# Mutating a nanobody against a Thorarchaeota phosphatase-domain protein

The target is the tyrosine specific protein phosphatases domain-containing protein from Candidatus Thorarchaeota.

Target sequence: MFDMFEHRPGELWGSALPETRESLEAIVDAGIKVMISLESRFGFPDLTGFELEQHNIDIPDFGIPTTDNVREFVKVVKDSLDQGKPVLVHCLAGCGRTGTMLALAEVYLYDSIDGRTAIERVRESRPCAIETDGQEEVIIKHARNPIADLKPK

Starting nanobody: QVQLVESGGGLVQAGGSLRLSCAASGNIHRILRVGWYRQTPGSQRELVATIADIANSDAGNTNYVDSVKGRFTISGDNAKNTVYLQMSSLKPEDTAVYYCNLFDFDREVAKVEEYWGQGTQVTVSS

Computed backbone of the complex, before any changes:
């Protein structure tokens, strides 16, 4: 069974790298319309023949997002959800980088809570999520000092 | 498929030191994160320390709960599939069963598996 998990019901999912036709079929069958790949261009799937909108935000393995990565991510997720399009985020294993970006979605798009609560919420749906101290720190930093034009009032 | 064996626990005086080991064996693919947790009777397991990226960095990407910062050090030996917790300046409050936790990624089936050890008792006398 392809390793995918639903974090925010009907809205936001995470997964491992979908390398097979069966994995892409599972994603489409779940109703997902938008895929955000956190891998390099060589590491993410060819979506030819699937009704999936694809975005790439390259973050090194075990790395953290830049400010520009966060801006792009939040914009893609917000625009997609505003159009009723569920979003899936993936990296290699669907743990570190995927967990980090899902926690940043918590910070910017859900509830306006502190970074530790965002981390805990993601780990409830994905126990392996957010692997490094740098990944935890970037989430906490954004919760404390968010990018001004991304936080809605 | 993967077995975790903790060792190095025991009885120690307050202010003393212990070194815990977690040896992983079996069909290990790619270790994502290893953690030490501790538990006292009637409580939930508490995270103590984690280490990630041990295959690519000797210093690793470590994280600690506030109550152990500066006293405990987590480290890895990738050649032996072993993770250590060096505990110093031990306090009676550190008395607990210590558990090793490991997430392993099998890329061929695209699956993450979680493993736990059986635990090792640490008792710090006053």
């Amino acid at each position: 069974m392809f390793d995918m998990f639903e974090h925010r019901p009907g809205e936001l999912w995470g997964s491992a790298l979908p390398e097979t036709r069966e994995s892409l079929e599972a994603i489409v069958d779940a109703g997902i319309k938008v895929m955000i790949s956190l891998e390099s261009r060589f590491g993410f799937p060819d979506l030819t023949g699937f009704e999936l909108e694809q975005h790439n935000i390259d973050i090194p393995d075990f790395g953290i997002p830049t400010t520009d990565n966060v801006r792009e991510f939040v914009k893609v997720v917000k625009d997609s959800l505003d159009q009723g399009k569920p979003v899936l985020v993936h990296c290699l294993a669907g743990c570190g980088r995927t967990g980090t970006m899902l926690a940043l979605a918590e910070v910017y798009l859900y509830d306006s809570i502190d970074g530790r609560t965002a981390i805990e919420r993601v780990r409830e749906s994905r126990p392996c999520a957010i692997e490094t101290d740098g990944q935890e720190e970037v989430i906490i930093k954004h919760a404390r000092n968010p990018i001004a034009d991304l936080k809605p009032k | 498929q993967v077995q975790l064996v903790e060792s190095g626990g025991g009885l120690v005086q307050a202010g003393g030191s212990l070194r815990l080991s977690c040896a992983a064996s079996g069909n290990i693919h790619r270790i994502l994160r290893v953690g030490w947790y501790r538990q006292t009777p009637g409580s939930q397991r508490e995270l103590v320390a984690t280490i990630a990226d041990i295959a690519n960095s000797d210093a690793g990407n470590t994280n600690y709960v506030d109550s152990v910062k500066g006293r405990f050090t987590i480290s890895g030996d990738n050649a032996k599939n072993t993770v250590y917790l060096q505990m110093s300046s031990l306090k009676p409050e550190d008395t607990a069963v210590y558990y090793c936790n490991l997430f392993d990624f099998d890329r061929e089936v695209a699956k993450v598996e979680e493993y736990w050890g059986q635990g090792t008792q640490v008792t710090v006398s006053s």

All structures and binding effects described here, however believable, are computed predictions and have not been measured.

## Design 1: A110K

Ala110, in the nanobody's CDR3, lightly brushes the target's Asp3, Ala16 and Leu17. With lysine in its place, the design scores below the starting nanobody, which remains the current lead. The variant cannot be placed reliably on the target, perhaps because a long, charged side chain does not fit where a methyl group sat.

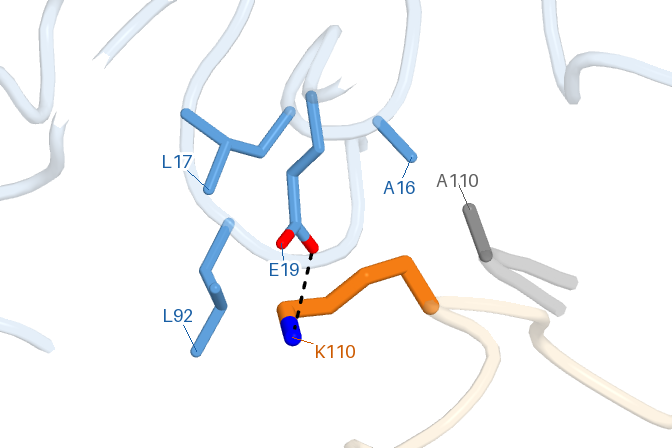
A110K near target Ala16, Leu17, Glu19 and Leu92, with the old side chain gray, the new one orange and the target's residues blue. In every panel, a dashed line is a polar contact in that particular model; the text follows the consensus of the predictions, so the two can differ.

## Design 2: D53Q

Asp53 in CDR2 rests against the target's Phe62. Predicted affinity increases when it becomes glutamine, and this design is now the current lead. Gln53 makes no lasting target contact, so the likely benefit is the removal of a negative charge from beside an aromatic ring, which cannot replace the water a carboxylate gives up.

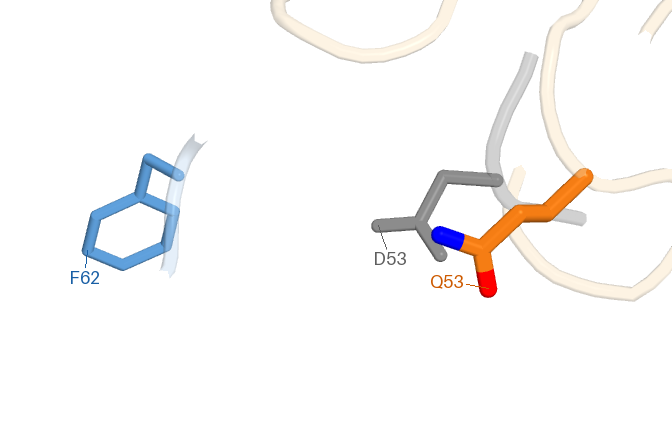
D53Q beside target Phe62.

## Design 3: K111N

Lys111 in CDR3 only grazes the target's Asp3. Changing it to asparagine weakens the modelled interaction, and the mutation is dropped. Asn111 makes faint contact with target Met1 and Asp3, but probably misses the attraction that a positive charge has for Asp3 even at a distance.

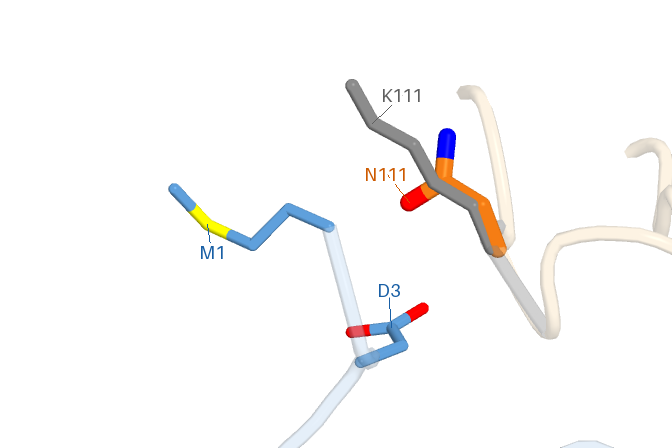
K111N with target Met1 and Asp3.

## Design 4: R33T and Q53N

Arg33 in CDR1 hydrogen-bonds to the backbone of target Pro127, Ala129 and Ile130 and leans on Cys128, while lying near the target's positive Arg123. The nanobody's Gln53 has no stable partner. Together, the two mutations are predicted to stabilize the complex, and both enter the current lead.

Thr33 just reaches target Glu131, and Asn53 makes no persistent contact. Elsewhere, the nanobody's Lys111 settles against target Asp3, and its Val112 against target Ala93 and Arg126. Relief of charge repulsion and a closer fit of CDR3 may outweigh the lost hydrogen bonds, though neither mutation can be credited alone.

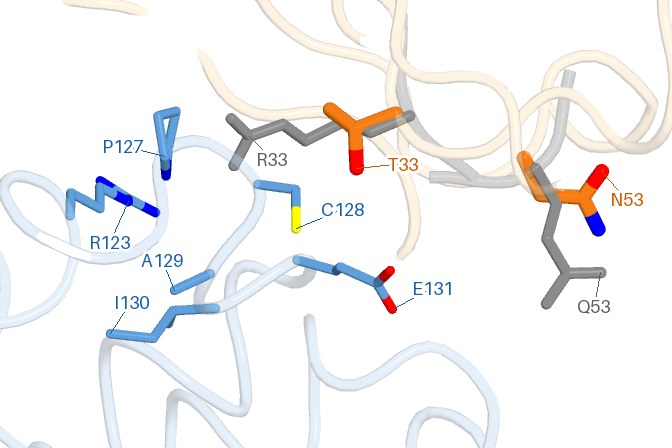
R33T and Q53N, with target Arg123 and Pro127 through Glu131.

## Design 5: T33V and F105Y

Thr33 skims target Glu131, while Phe105 in CDR3 sits against target Ala16, Leu92 and Ala93. This pair of mutations scores far below the current lead and is discarded.

Val33 still skims Glu131, and the nanobody's Asn53 gains contact with target Phe62. Tyr105 keeps Leu92 and Ala93 and hydrogen-bonds to the Leu92 backbone, but loses Ala16. Burying a hydroxyl in this nonpolar patch may cost more than the bond returns, or the loss of threonine's hydroxyl may matter.

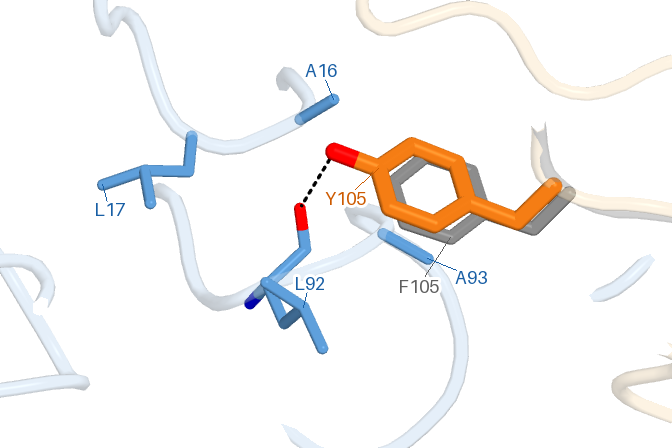
F105Y among target Ala16, Leu17, Leu92 and Ala93.

## Design 6: R30S and F103V

Arg30 in CDR1 forms a salt bridge with target Asp61, and Phe103 in CDR3 lies against target Pro127 and Cys128. Predicted affinity decreases sharply when both are shortened, so neither mutation is kept. No dependable binding geometry emerges. Serine cannot supply the charge and valine cannot cover the ring's surface, so either could be responsible.

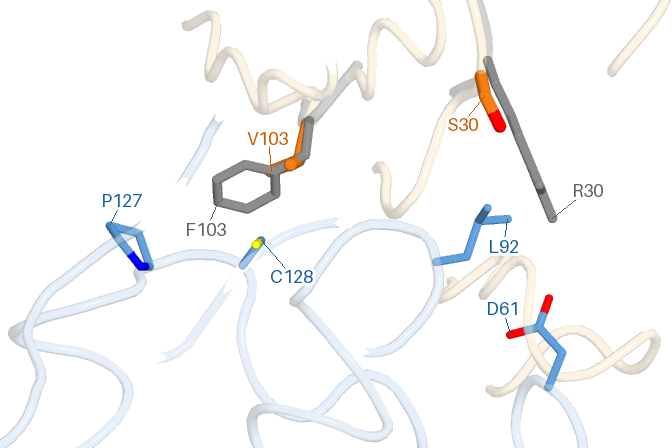
R30S and F103V laid onto the earlier design's pose, with target Asp61, Leu92, Pro127 and Cys128.

## Design 7: A110V and E114F

In the current lead, Ala110 touches target Phe2 and shares a backbone-to-backbone hydrogen bond with Asp3. Glu114, also in CDR3, grazes target Pro127. The modelled interaction gets much weaker with these mutations, and the current lead stands. The variant's placement is uncertain. As with lysine earlier, position 110 may lack room for a larger residue, although E114F could also contribute.

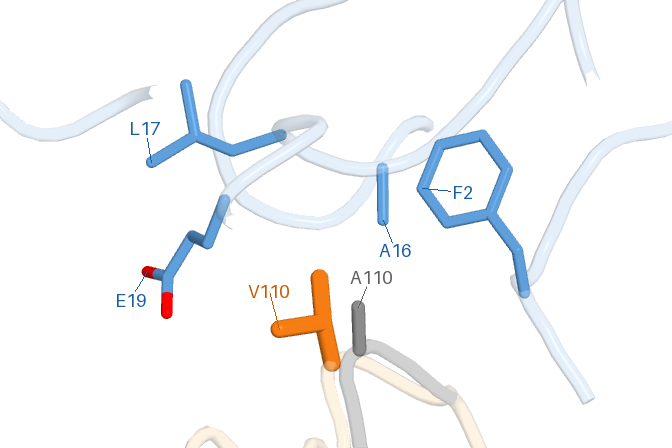
A110V near target Phe2, Ala16, Leu17 and Glu19.

## Design 8: F103L

Here the only mutation is at Phe103, whose ring covers target Pro127 and Cys128. Leucine is predicted to destabilize the complex greatly and is not retained. No bound arrangement is clear enough to show new contacts. Since leucine is also hydrophobic, the position seems to need the broad, flat face of a ring, a common partner for proline.

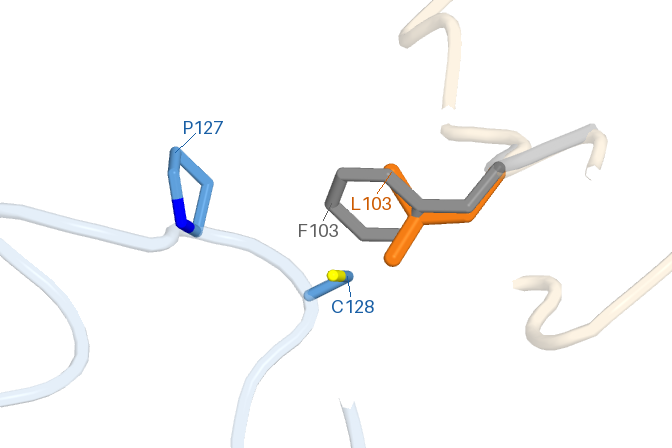
F103L overlaid on the earlier design's pose, beside target Pro127 and Cys128.

## Design 9: F105W

Phe105 occupies the nonpolar patch formed by target Ala16, Leu92 and Ala93. The tryptophan variant scores far below the current lead, so phenylalanine stays. The complex is no longer well defined, plausibly because the larger double ring overfills the available space.

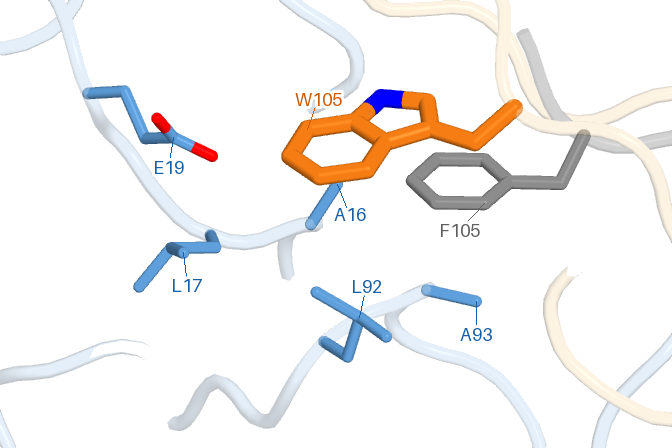
F105W with target Ala16, Leu17, Glu19, Leu92 and Ala93.

## Design 10: I54L and E113Y

Neither Ile54 in CDR2 nor Glu113 in CDR3 is in regular contact with the target. With both mutated, the modelled interaction gets stronger, and this design becomes the current lead.

The new residues make no regular target contact either. However, the nanobody's Leu32, Thr33 and Asn53 now rest against target Cys95, Glu131 and Phe62, respectively, while its Val112 leaves target Ala93. An indirect adjustment of the loops is plausible, but the contacts do not reveal which mutation helps.

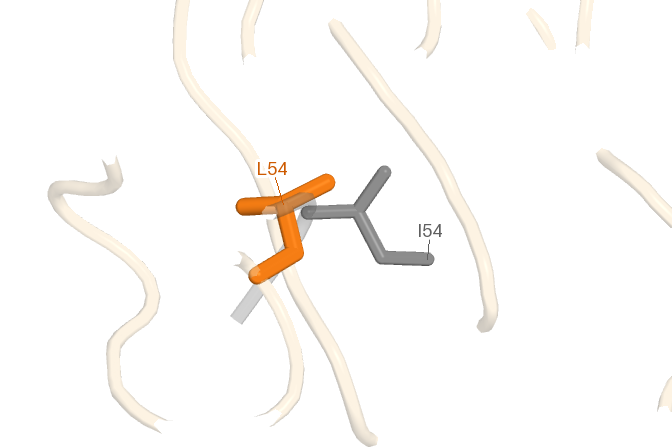
I54L, with no target residue close enough to be drawn.

## Design 11: F103P and F105E

Phe103 meets target Pro127 and Cys128, and Phe105 now meets target Leu92 and Ala93. Replacing both rings makes predicted affinity decrease steeply, and the design is set aside. It has no trustworthy bound model. Proline may distort CDR3, while glutamate would bring a charge onto a nonpolar surface.

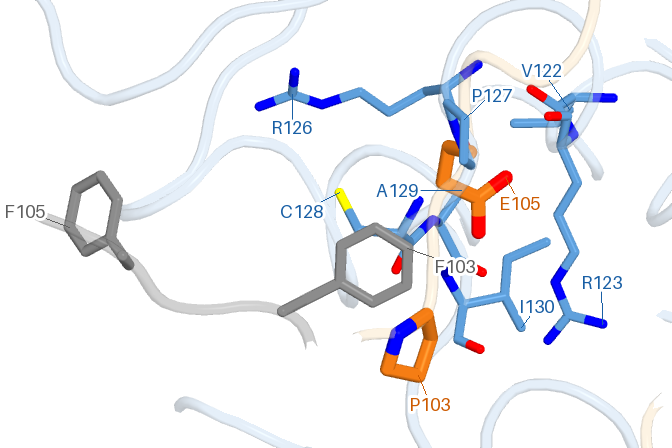
F103P and F105E laid onto the earlier design's pose, with target Val122, Arg123 and Arg126 through Ile130.

## Design 12: F103Y and R107S

Phe103 lies on target Pro127 and Cys128, while Arg107 in CDR3 forms a salt bridge with target Glu19 and leans on Leu92. The two mutations are predicted to destabilize the complex severely, leaving the current lead unchanged.

Tyr103 preserves both ring contacts, but Ser107 hardly reaches Glu19. The nanobody's Ala110 loses its backbone bond to target Asp3, and its Lys111 loses target Met1 and Phe2, although its Val112 regains target Ala93. The missing salt bridge is a likely cause, but tyrosine is not tested alone and cannot be assumed harmless.

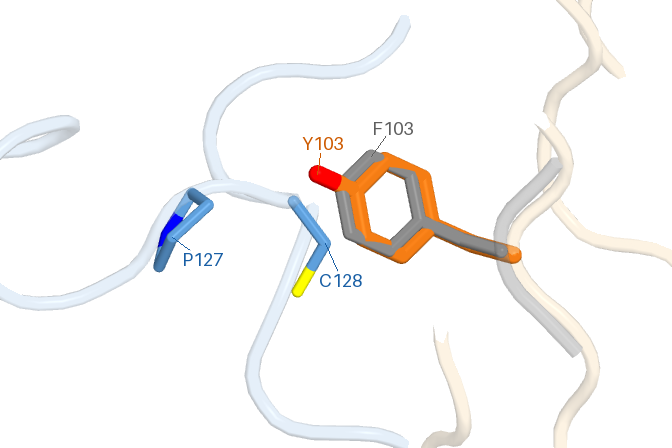
F103Y against target Pro127 and Cys128.

## Design 13: F103L and V109T

Phe103, the partner of target Pro127 and Cys128, is mutated along with Val109, a CDR3 residue that brushes target Met1 and Phe2. The result scores far below the current lead and is not carried forward.

Leu103 holds Cys128 but loses Pro127, and Thr109 brushes only Met1. Contacts also shift elsewhere. The nanobody's Arg30 meets target Leu92 and nears the like-charged Arg41, its Thr62 gains a backbone bond to target Asp133, and its Leu32, Ala52 and Asn61 each lose a partner. F103L was very damaging alone, so it probably accounts for much of this result.

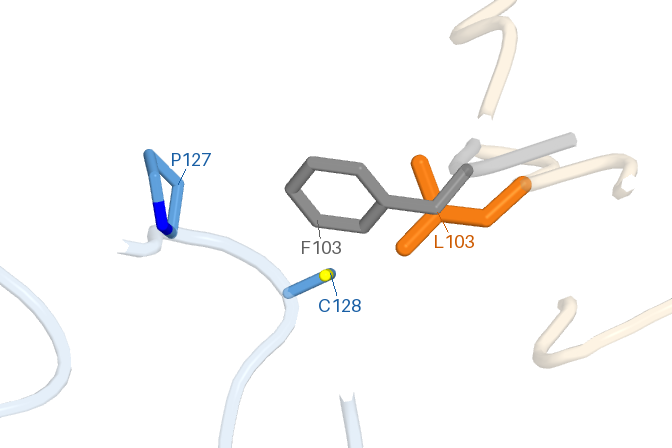
F103L next to target Pro127 and Cys128.

## Design 14: N53L and K111R

Asn53 touches target Phe62. Lys111 runs along target Met1, Phe2 and Asp3, forming a salt bridge with the last. With leucine and arginine at these positions, the modelled interaction becomes much weaker, and both are rejected.

Leu53 makes no sustained contact. Arg111 hydrogen-bonds to the Met1 backbone and touches Asp3 without the salt bridge, and the nanobody's Asn63 slips off target Asp133. Side-chain shape may matter at either site, since keeping a charge does not guarantee keeping its pairing.

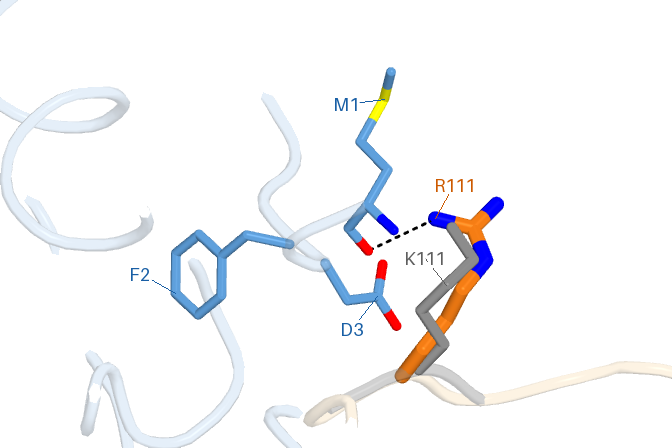
K111R with target Met1, Phe2 and Asp3.

## Design 15: L32M and V112P

Leu32 in CDR1 contacts target Ala93 and Cys95. Val112 nestles against target Cys95, Arg126 and Cys128, and its backbone hydrogen-bonds to target Asp3. Predicted affinity decreases greatly for this pair, so the current lead is kept. The variant finds no convincing position on the target. Proline lacks an amide hydrogen and restricts the backbone, which could break the Asp3 bond, and methionine's flexibility may add to the cost.

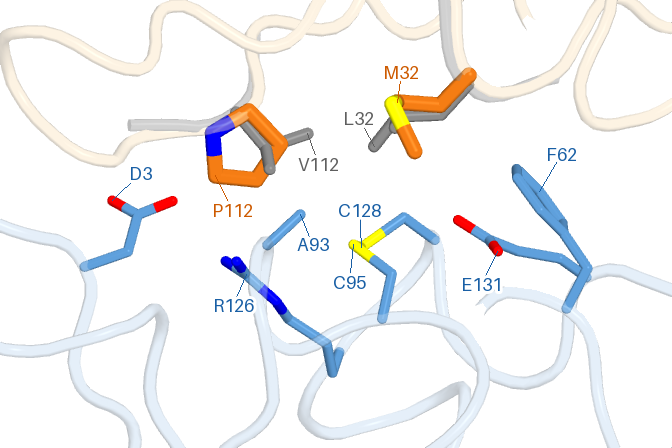
L32M and V112P overlaid on the earlier design's pose, with target Asp3, Phe62, Ala93, Cys95, Arg126, Cys128 and Glu131.

## Design 16: A52D and F103T

Ala52 in CDR2 sits against target Glu131, and Phe103 against target Pro127 and Cys128. The design scores far below the current lead and is dropped. Its binding geometry is unresolved. Aspartate would probably repel Glu131, while threonine removes the ring that position 103 appears to need.

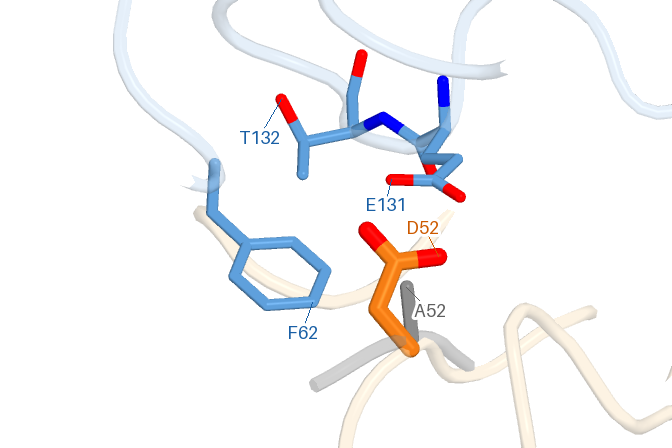
A52D laid onto the earlier design's pose, near target Phe62, Glu131 and Thr132.

## Design 17: F105M and V112I

Phe105 covers target Leu92 and Ala93. Val112 contacts target Cys95, Arg126 and Cys128 and bonds through its backbone to Asp3. These mutations are predicted to destabilize the complex strongly, and neither is adopted. No reliable model of the complex results. Both replacements remain hydrophobic, which suggests that shape matters at one or both sites.

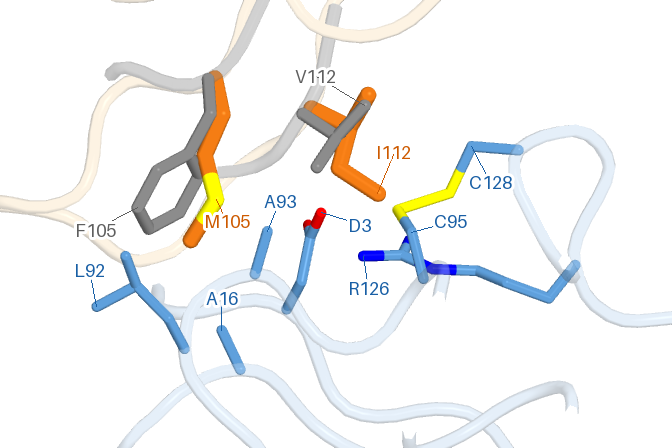
F105M and V112I overlaid on the earlier design's pose, with target Asp3, Ala16, Leu92, Ala93, Cys95, Arg126 and Cys128.

## The resulting nanobody

Design 10 is the best overall. It carries R33T, D53N (by way of glutamine), I54L and E113Y, scores far above the starting nanobody, and has a confidently predicted interface.

Final sequence: QVQLVESGGGLVQAGGSLRLSCAASGNIHRILTVGWYRQTPGSQRELVATIANLANSDAGNTNYVDSVKGRFTISGDNAKNTVYLQMSSLKPEDTAVYYCNLFDFDREVAKVYEYWGQGTQVTVSS

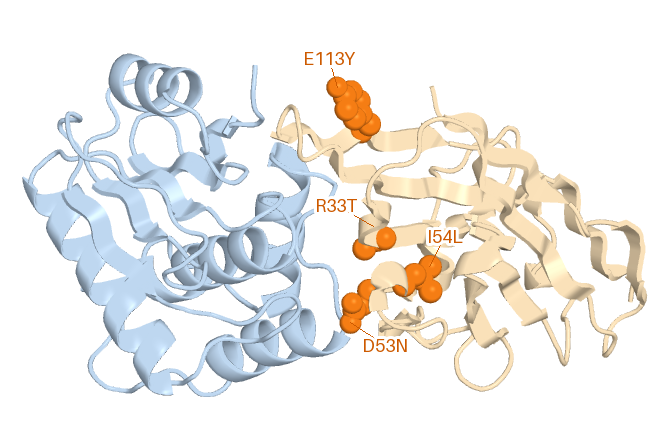
The whole final complex, with the target pale blue, the nanobody pale orange and the side chains that differ from the start as orange spheres.

## What this target wants from a binder

The predictions favor an interface carried largely by CDR3. Phenylalanine is preferred at 103, against target Pro127 and Cys128, and at 105, against target Leu92 and Ala93. Single mutations also support a small alanine at 110 and a lysine at 111, both beside the target's N-terminus.

Paired mutations suggest, less firmly, keeping Leu32 and Val112 around target Cys95, Ala52 beside target Glu131, and Arg30 and Arg107 for salt bridges to target Asp61 and Glu19. Framework Asn61 contacts target Thr132, and Asn63 contacts target Asp133 and Glu136, but neither is tested.

The predicted gains come from around this core: a small, neutral threonine at 33, an uncharged amide at 53, and Leu54 together with Tyr113. The predictions argue against replacing either phenylalanine, enlarging position 110, putting proline into the contacting stretch of CDR3, or placing like charges face to face. Even a conservative swap or an added hydrogen bond is no assurance of higher predicted affinity when an existing fit is disturbed.